# Changing an antibody Fv against a bacterial cofactor biosynthesis domain

The target is a bacterial protein containing a dinitrogenase iron-molybdenum cofactor biosynthesis domain, and the binder is an antibody Fv.

Target sequence: MKIAVPLFNERISPHFGRSSRVLVVEVEDGVISRRAVVNVGGEKPFVIARRLVELGVDRLLCGGIQACCKEWLFRQGVSVVDNQMGVADEVLCRMLEAQSERTEGR

Starting design: VH: EVQLVQSGAEVKKPGASVKVSCKASGYTFTKYFISWVRQAPGQRLEWMGYILPKSGYTKYNEKFTGRVTITRDTSASTAYMELSSLRSEDTAVYYCARSLPSRRVFYAGILAYWGQGTLVTVSS VL: DIQMTQSPSSLSASVGDRVTITCRASQDIVSFLNWYQQKPGKAPKLLLYYTNRLQSGVPSRFSGSGSGTDYTLTISSLQPEDFATYFCQQYFDVGLTFGGGTKVEIK

A model of the two together, with the target as the first chain:
Amino acid sequence: MKIAVPLFNERISPHFGRSSRVLVVEVEDGVISRRAVVNVGGEKPFVIARRLVELGVDRLLCGGIQACCKEWLFRQGVSVVDNQMGVADEVLCRMLEAQSERTEGR
Amino acid sequence: EVQLVQSGAEVKKPGASVKVSCKASGYTFTKYFISWVRQAPGQRLEWMGYILPKSGYTKYNEKFTGRVTITRDTSASTAYMELSSLRSEDTAVYYCARSLPSRRVFYAGILAYWGQGTLVTVSS
Amino acid sequence: DIQMTQSPSSLSASVGDRVTITCRASQDIVSFLNWYQQKPGKAPKLLLYYTNRLQSGVPSRFSGSGSGTDYTLTISSLQPEDFATYFCQQYFDVGLTFGGGTKVEIK
Repeated sequence: MKIAVPLFNERISPHFGRSSRVLVVEVEDGVISRRAVVNVGGEKPFVIARRLVELGVDRLLCGGIQACCKEWLFRQGVSVVDNQMGVADEVLCRMLEAQSERTEGR
Repeated sequence: EVQLVQSGAEVKKPGASVKVSCKASGYTFTKYFISWVRQAPGQRLEWMGYILPKSGYTKYNEKFTGRVTITRDTSASTAYMELSSLRSEDTAVYYCARSLPSRRVFYAGILAYWGQGTLVTVSS
Repeated sequence: DIQMTQSPSSLSASVGDRVTITCRASQDIVSFLNWYQQKPGKAPKLLLYYTNRLQSGVPSRFSGSGSGTDYTLTISSLQPEDFATYFCQQYFDVGLTFGGGTKVEIK
């Protein structure tokens, strides 16, 4: 599973389309197996969204996002978790821990 | 308290193999990554690979591809590292290390708890 | 591989001095950086993780800062037990890499 997190410094960007850097992580068996930074500075929001789809992103973890971008990403099979705030690593980690707890509850 | 106790020092000839054990206690063995890291005399630390004991999932440093095997025995709460085709430059202290003890168990790269180290000497 | 370059390789300091050690990564590591202390014949000890988060049991005189490619470890008032070698380590990549170390000596 590939998760994208638009950044402002170390934090989730308040606005999807205003981010210059996107953290992309690959998750394998509940483990982050790969990380990359994608530079998107100066790109329009829809261009950023297209790049995420081309990269094979399954989930977008973001702050505010325009409804048109959110709907377009949904139609491309991207799960959008919006209105998030905080340190990107902490929010991502918390999400992964919640998934792991459901699996362990078996 | 978290403890990682490693097997004792070993002396090996070139071409041989070595298997170092790392017995864990004080926590749920299956939930946390164990990494293997070595340090040759006067050199920097070098990561060899890790294992998640629950699944047996491993990742290796490509520098060691084909020579390193990391395994575990969950019933014994013990991880193992085997290095084959030993060379003199493999002389080092080998450490096992466990990830951070928080609920953030998915970060294999924060090495919070370390074994005491195992000196492996490779000489003719 | 992400290369980690530490500076200086060694330094001499007195008890009570402020000590600053730097670490530079060959690429943006997004604050995924740890600091370790190692004394001769001992395993490394984790001091800080994620740039500036203090590990349990580590004195508050240790602090970290930085972003992108450039990171620092600061010891605000050096104590006798702080004479050791210090390593940075990135975990942005699955392939962990360590800096060459900075030896802090008493003088």

Numbering is sequential along each chain, and binder residues carry the label VH or VL. Every structure here is a prediction, and every outcome is computed from its interface rather than measured.

The site spans a target strand from Val31 to Val37, a helix from Asp89 to Ser100, and nearby residues including Glu10 and Arg21. At the start, CDR-H3 lies against the helix and strand, CDR-L3 follows the strand, CDR-L1 reaches Glu10 and Arg21, and CDR-L2 meets Asp89 and Glu90.

## Step 1: VH Y57N and VL V94I

What follows from VH Y57N in CDR-H2 together with VL V94I in CDR-L3? The pair is expected to enhance affinity and becomes the running best. VH Tyr57 only grazes target Glu28 and Ser33, and asparagine makes no lasting contact. VL Ile94 rests on target Ser33, as valine did. These contacts leave the gain unexplained.

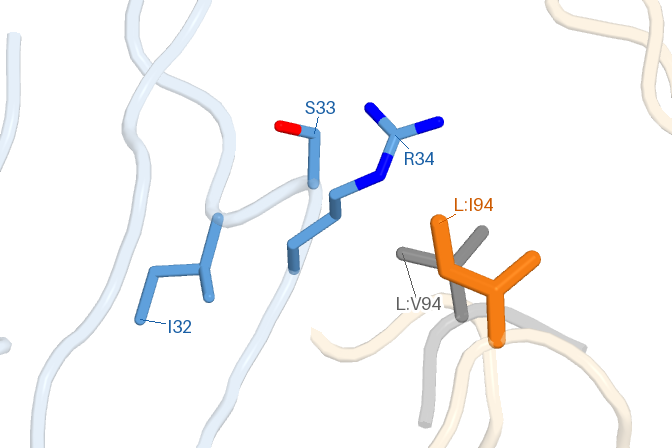
VL V94I beside target Ile32, Ser33 and Arg34, with the old side chain gray, the new one orange and the target blue. The close-ups each come from a single predicted structure, whose polar contacts are dashed; only those that persist from model to model count as bonds in the text.

## Step 2: VH Y107K and VL Y50E

Can charges replace two tyrosines, through VH Y107K in CDR-H3 and VL Y50E in CDR-L2? The result is a large predicted loss, and both are discarded. VH Tyr107 hydrogen-bonds to target Asp89 and lies against Cys93, while VL Tyr50 covers Val87 and Asp89. The variant cannot be placed reliably. Losing both rings and bringing glutamate near Asp89 are plausible causes.

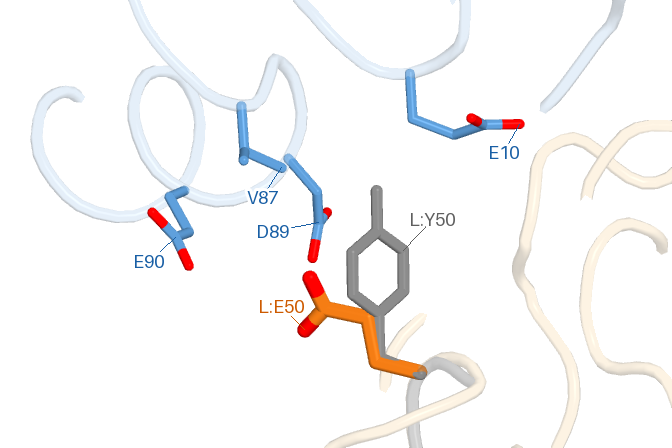
VL Y50E, overlaid on the earlier pose, near target Val87, Asp89 and Glu90.

## Step 3: VL S31K and Y91R

What about two positive charges, VL S31K in CDR-L1 and VL Y91R in CDR-L3? This variant is predicted to bind far more weakly and is dropped. VL Ser31 hydrogen-bonds to target Glu10, and VL Tyr91 makes a backbone hydrogen bond to Arg35. No dependable pose remains. Lysine might seem to suit Glu10, but it may be too long, and the new arginine may repel Arg35.

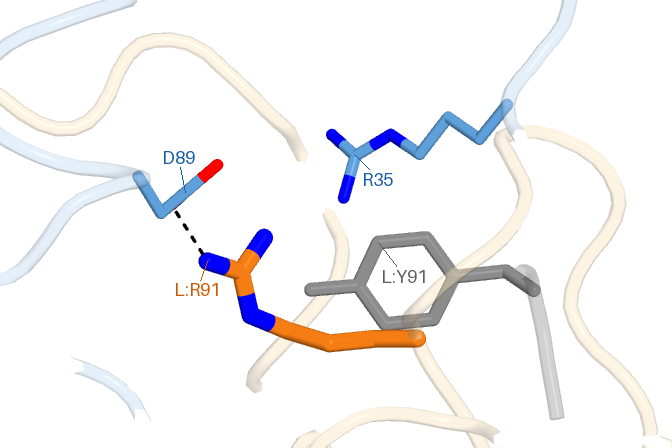
VL Y91R with target Arg35 and Asp89.

## Step 4: VH R104L with VL V30F and F32L

How does the design take VH R104L in CDR-H3, plus VL V30F and F32L in CDR-L1? It is far inferior by the score, so the running best stands. In that design, VH Arg104 leans on target Glu97, VL Val30 skims Leu7, Glu10, Arg21 and Val37, and VL Phe32 covers Arg35 and Asp89. The new pose is uncertain. A ring may crowd VL position 30, while the leucines give up a charge and a flat packing face.

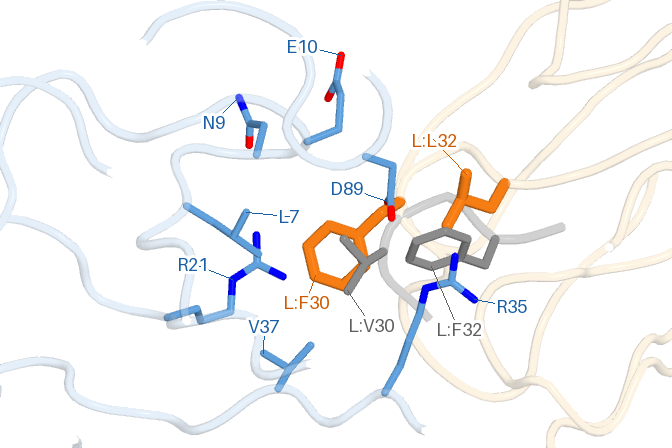
VL V30F and F32L among target Leu7, Glu10, Arg21, Arg35, Val37 and Asp89.

## Step 5: VH R104K and VL I94L

Do the conservative changes VH R104K and VL I94L matter? Predicted affinity is about the same, and neither is kept. VH Lys104 still meets target Glu97, VL Leu94 still meets Ser33, and VH Phe106 picks up Leu96. Preserving positive charge at one position and hydrophobic bulk at the other appears sufficient here.

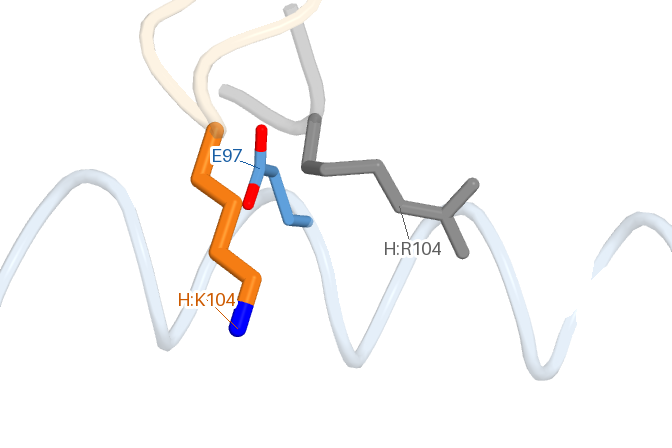
VH R104K beside target Glu97, with the old binder overlaid on the new pose.

## Step 6: VH Y107N and VL D28P

What happens with VH Y107N and, in CDR-L1, VL D28P? They are expected to reduce affinity sharply and are set aside. VH Tyr107 again loses the ring that reaches target Asp89 and Cys93, and VL Asp28 loses its salt bridge to Arg21. Proline cannot supply that charge and may distort the loop, though the model is too uncertain to show this.

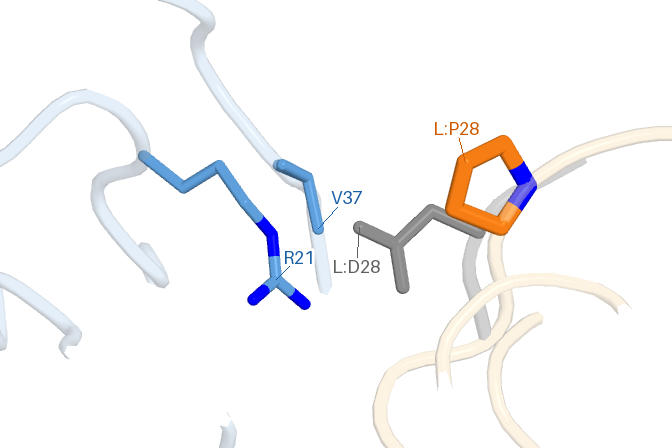
VL D28P, overlaid on the earlier pose, near target Arg21 and Val37.

## Step 7: VH V105K and VL S31R

Is there room for VH V105K in CDR-H3 along with VL S31R? The prediction is a large loss, leaving the running best unchanged. VH Val105 sits against target Cys93 and Glu97, and VL Ser31 bonds to Glu10. Each new positive charge has a potential acidic partner, yet no convincing pose emerges. Side-chain length may matter more than charge at one or both positions.

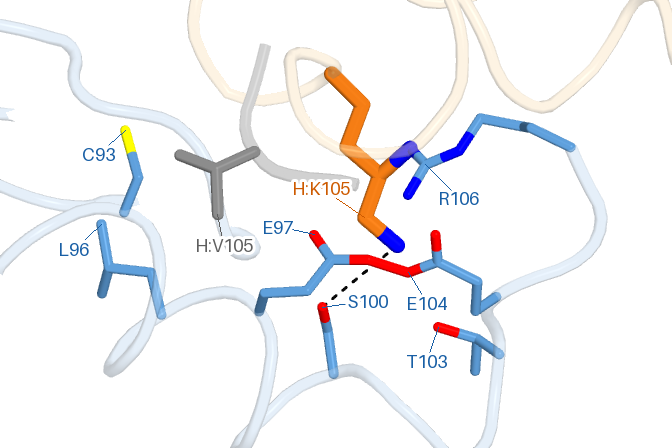
VH V105K near target Cys93, Leu96, Glu97 and Ser100.

## Step 8: VH L52G, V105R and F106L

What do VH L52G in CDR-H2 and VH V105R and F106L in CDR-H3 do together? The trio is predicted to bind much more weakly and is not retained. VH Leu52 has no regular target contact, VH Val105 lies on the helix, and VH Phe106 touches target Ile32. With no trustworthy new pose, the cause is open, but a long basic residue at VH 105 again accompanies a loss.

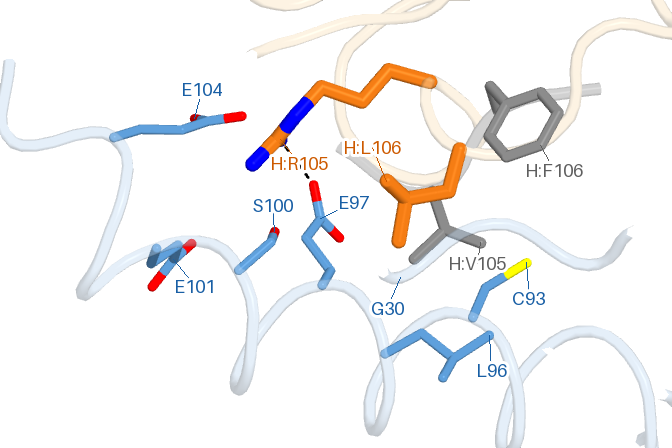
VH V105R and F106L near target Gly30, Cys93, Leu96 and Glu97.

## Step 9: VL F92S and I94E

Can CDR-L3 turn polar, with VL F92S and I94E? The variant is far inferior by the score and is discarded. VL Phe92 spreads across target Leu23, Arg35, Ala36 and Val37, while VL Ile94 rests on Ser33. The variant's placement is unresolved. Serine is probably too small to cover that largely hydrophobic patch, although the glutamate may contribute too.

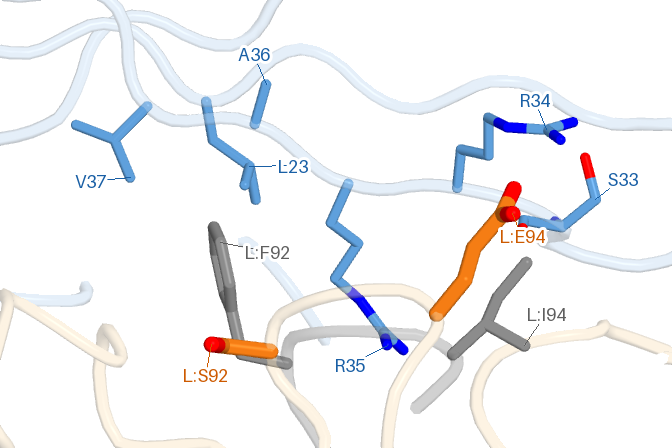
VL F92S and I94E, overlaid on the earlier pose, by target Leu23 and Ser33 through Val37.

## Step 10: VH V105A and F106G with VL S31G

What if three side chains shrink, through VH V105A, VH F106G and VL S31G? The design is predicted to bind more tightly and becomes the running best. VH Ala105 meets target Ile32, whereas valine faced Cys93 and Glu97. VH Gly106 only brushes Ile32 and Arg35, giving up the ring's packing. VL Gly31 loses serine's hydrogen bond to Glu10, but VL Val30 now settles against Leu7. Less bulk may let the loops seat better, though no single change can take the credit.

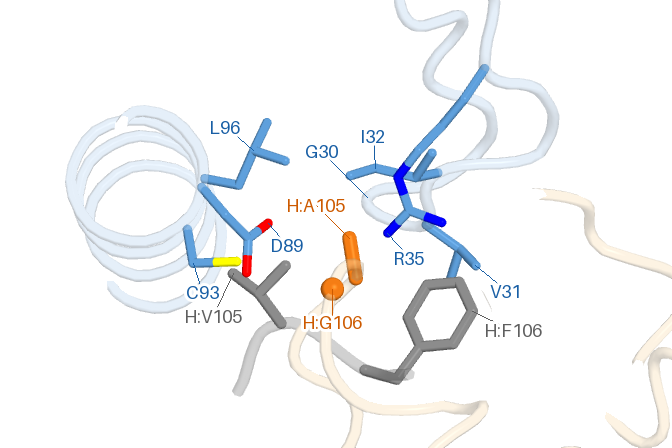
VH V105A and F106G near target Ile32, Arg35, Cys93 and Leu96.

## Step 11: VH N57L and VL G31E

How do VH N57L and VL G31E compare with this running best? They bring a large predicted loss and are dropped. VH Asn57 makes no persistent target contact, and VL Gly31 lies just within reach of target Glu10. The new pose is unreliable, but glutamate would add both bulk and a like charge beside that acid.

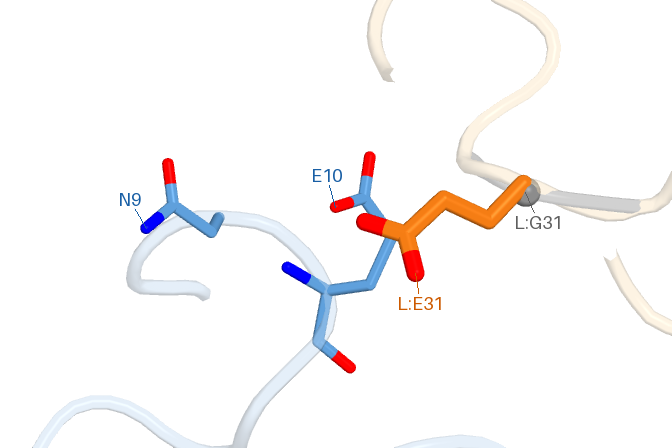
VL G31E, overlaid on the earlier pose, near target Asn9 and Glu10.

## Step 12: VH R103K with VL D28E and F92Q

What comes of VH R103K in CDR-H3, with VL D28E and F92Q? The set is expected to reduce affinity greatly and is not kept. VH Arg103 has no stable contact in the running best. VL Asp28 pairs with target Arg21 and touches Val37, close to the like charge of Glu10. VL Phe92 covers its patch and bonds through its backbone to Arg35. No clear pose survives. Two changes preserve charge, so the lost ring is a natural suspect, but a longer acid could also misfit.

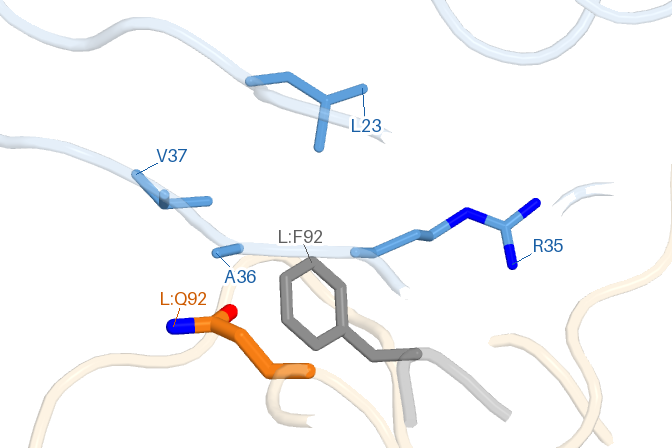
VL F92Q against target Leu23, Arg35, Ala36 and Val37.

## Step 13: VH S102D and A105N

How does CDR-H3 respond to VH S102D and A105N? The pair is superior by the score and becomes the running best. Neither serine nor aspartate at VH 102 holds a target contact. VH Asn105 trades alanine's packing on target Ile32 for light contact with Val31, Ile32 and Arg35. VH Arg104 gains Leu96, while VH Phe33 loses Val31 and VL Tyr50 loses Asp89. The benefit may be indirect, through the shape of the loop.

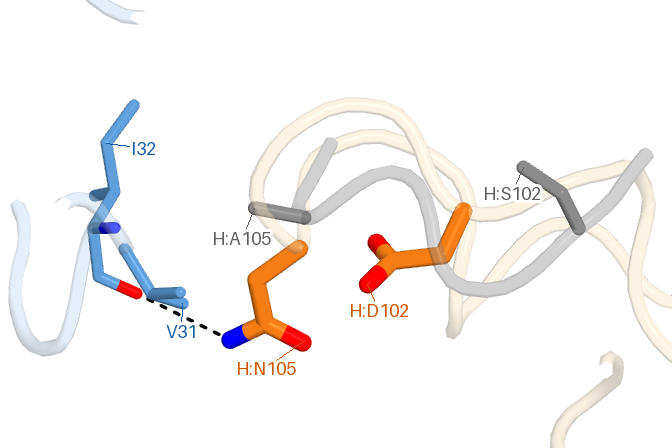
VH S102D and A105N with target Val31 and Ile32, the old binder overlaid on the new pose.

## Step 14: VL V30T and I94V

What is the effect of VL V30T with VL I94V, which restores the starting valine? The variant is predicted to bind far more weakly, so the running best holds. VL Val30 touches target Leu7 and Glu10, whereas threonine keeps only Leu7. Either residue at VL 94 just grazes Ser33. VL Tyr50 regains Asp89, and VL Ser67 meets Glu10. A hydroxyl may be unwelcome beside Leu7, but these modest shifts hardly explain so large a loss.

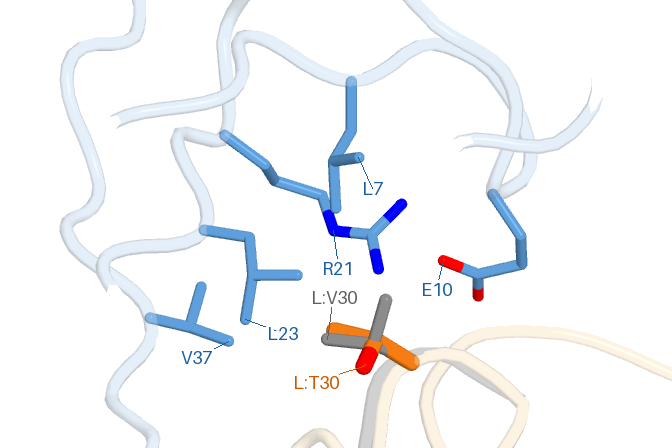
VL V30T among target Leu7, Glu10, Arg21, Leu23 and Val37.

## Step 15: VH R103G and VL G31D

Where do VH R103G and VL G31D lead? They give a large predicted loss, and neither is carried forward. VH Arg103 now lies on target Cys93 and forms a salt bridge with Glu97, despite the nearby positive Arg94. Glycine can do neither, and VL Asp31 would put an acid beside Glu10, which glycine only skims. The variant has no credible pose to separate these explanations.

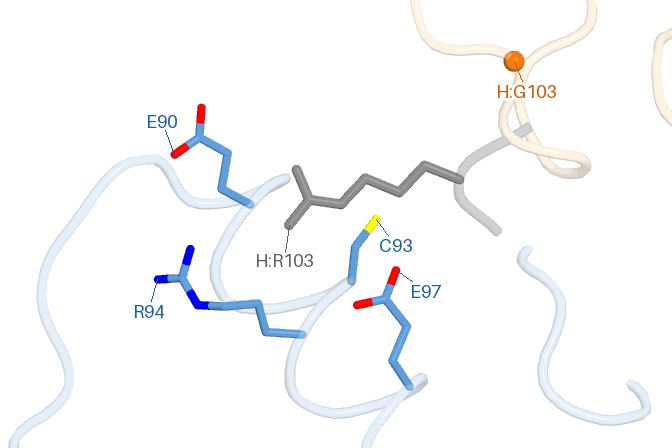
VH R103G, overlaid on the earlier pose, near target Cys93, Arg94 and Glu97.

## Step 16: VH R104N and VL D28Y

What happens when VH R104N and VL D28Y each remove a charge? The design is far inferior by the score and is set aside. VH Arg104 hydrogen-bonds to the backbone of target Gly30 and spans Cys93, Leu96 and Glu97, while asparagine reaches only Cys93. VL Tyr28 bonds to the backbone of Asn9 and lies against Asn9 and Arg21, but gives up the salt bridge and the Val37 contact. VH Phe33 regains Val31 and VL Tyr50 regains Asp89, apparently without making up the difference.

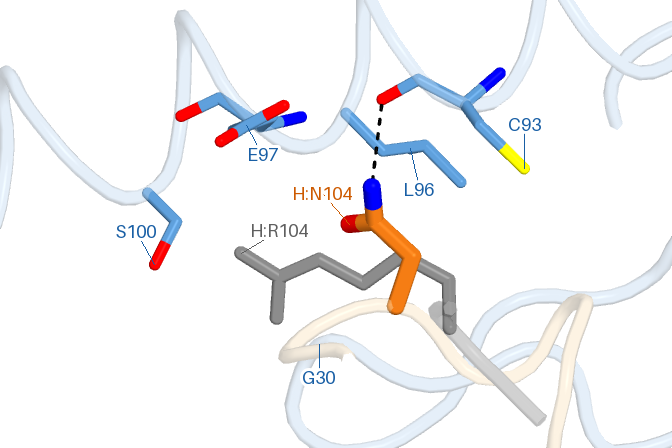
VH R104N with target Gly30, Cys93, Leu96 and Glu97.

## The design and its target

The overall best comes from step 13. It carries VH Y57N, S102D, V105N and F106G, with VL S31G and V94I. It has a confidently modelled interface and is predicted to bind much more tightly than the start.

Final design: VH: EVQLVQSGAEVKKPGASVKVSCKASGYTFTKYFISWVRQAPGQRLEWMGYILPKSGNTKYNEKFTGRVTITRDTSASTAYMELSSLRSEDTAVYYCARSLPDRRNGYAGILAYWGQGTLVTVSS VL: DIQMTQSPSSLSASVGDRVTITCRASQDIVGFLNWYQQKPGKAPKLLLYYTNRLQSGVPSRFSGSGSGTDYTLTISSLQPEDFATYFCQQYFDIGLTFGGGTKVEIK

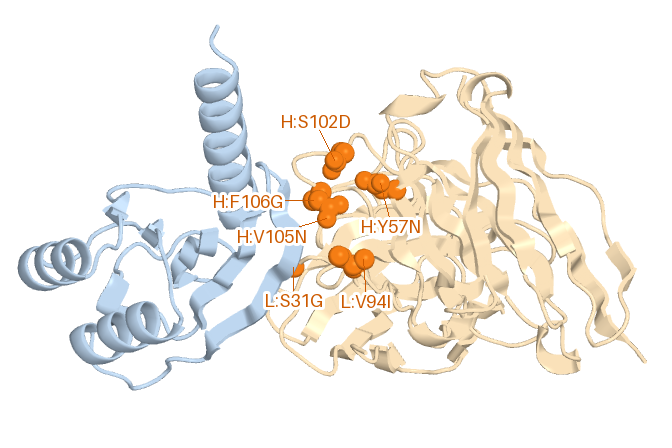
The whole final complex, with the target pale blue, the binder pale orange and side chains that differ from the start as orange spheres.

So what does this target want? Every step combines changes, so preferences at single positions are inferences. Along the target helix, the predictions favor long, positive side chains at VH 103 and 104, reaching Cys93, Leu96 and Glu97. VL Arg53 adds a salt bridge to Glu90, and VL Tyr50 covers Val87.

On the strand, they favor an aromatic ring at VL 92 over Leu23, Ala36 and Val37. Target Arg35 is held by backbone hydrogen bonds from VL Tyr91 and Phe92, and by the ring of VL Phe32, which also covers Asp89. CDR-L1 appears to need aspartate at VL 28 for Arg21 and a compact hydrophobic residue at VL 30 for Leu7, while the backbone of framework VL Gly68 bonds to Glu10.

Around these contacts, the predictions favor glycine at VL 31 and VH 106, a small neutral residue at VH 105, and isoleucine or leucine at VL 94. They disfavor either charge at VL 31, long basic residues at VH 105, and polar replacements for VL Phe92. Both variants lacking VH Tyr107 also score poorly, although it is not among the final design's main contacts.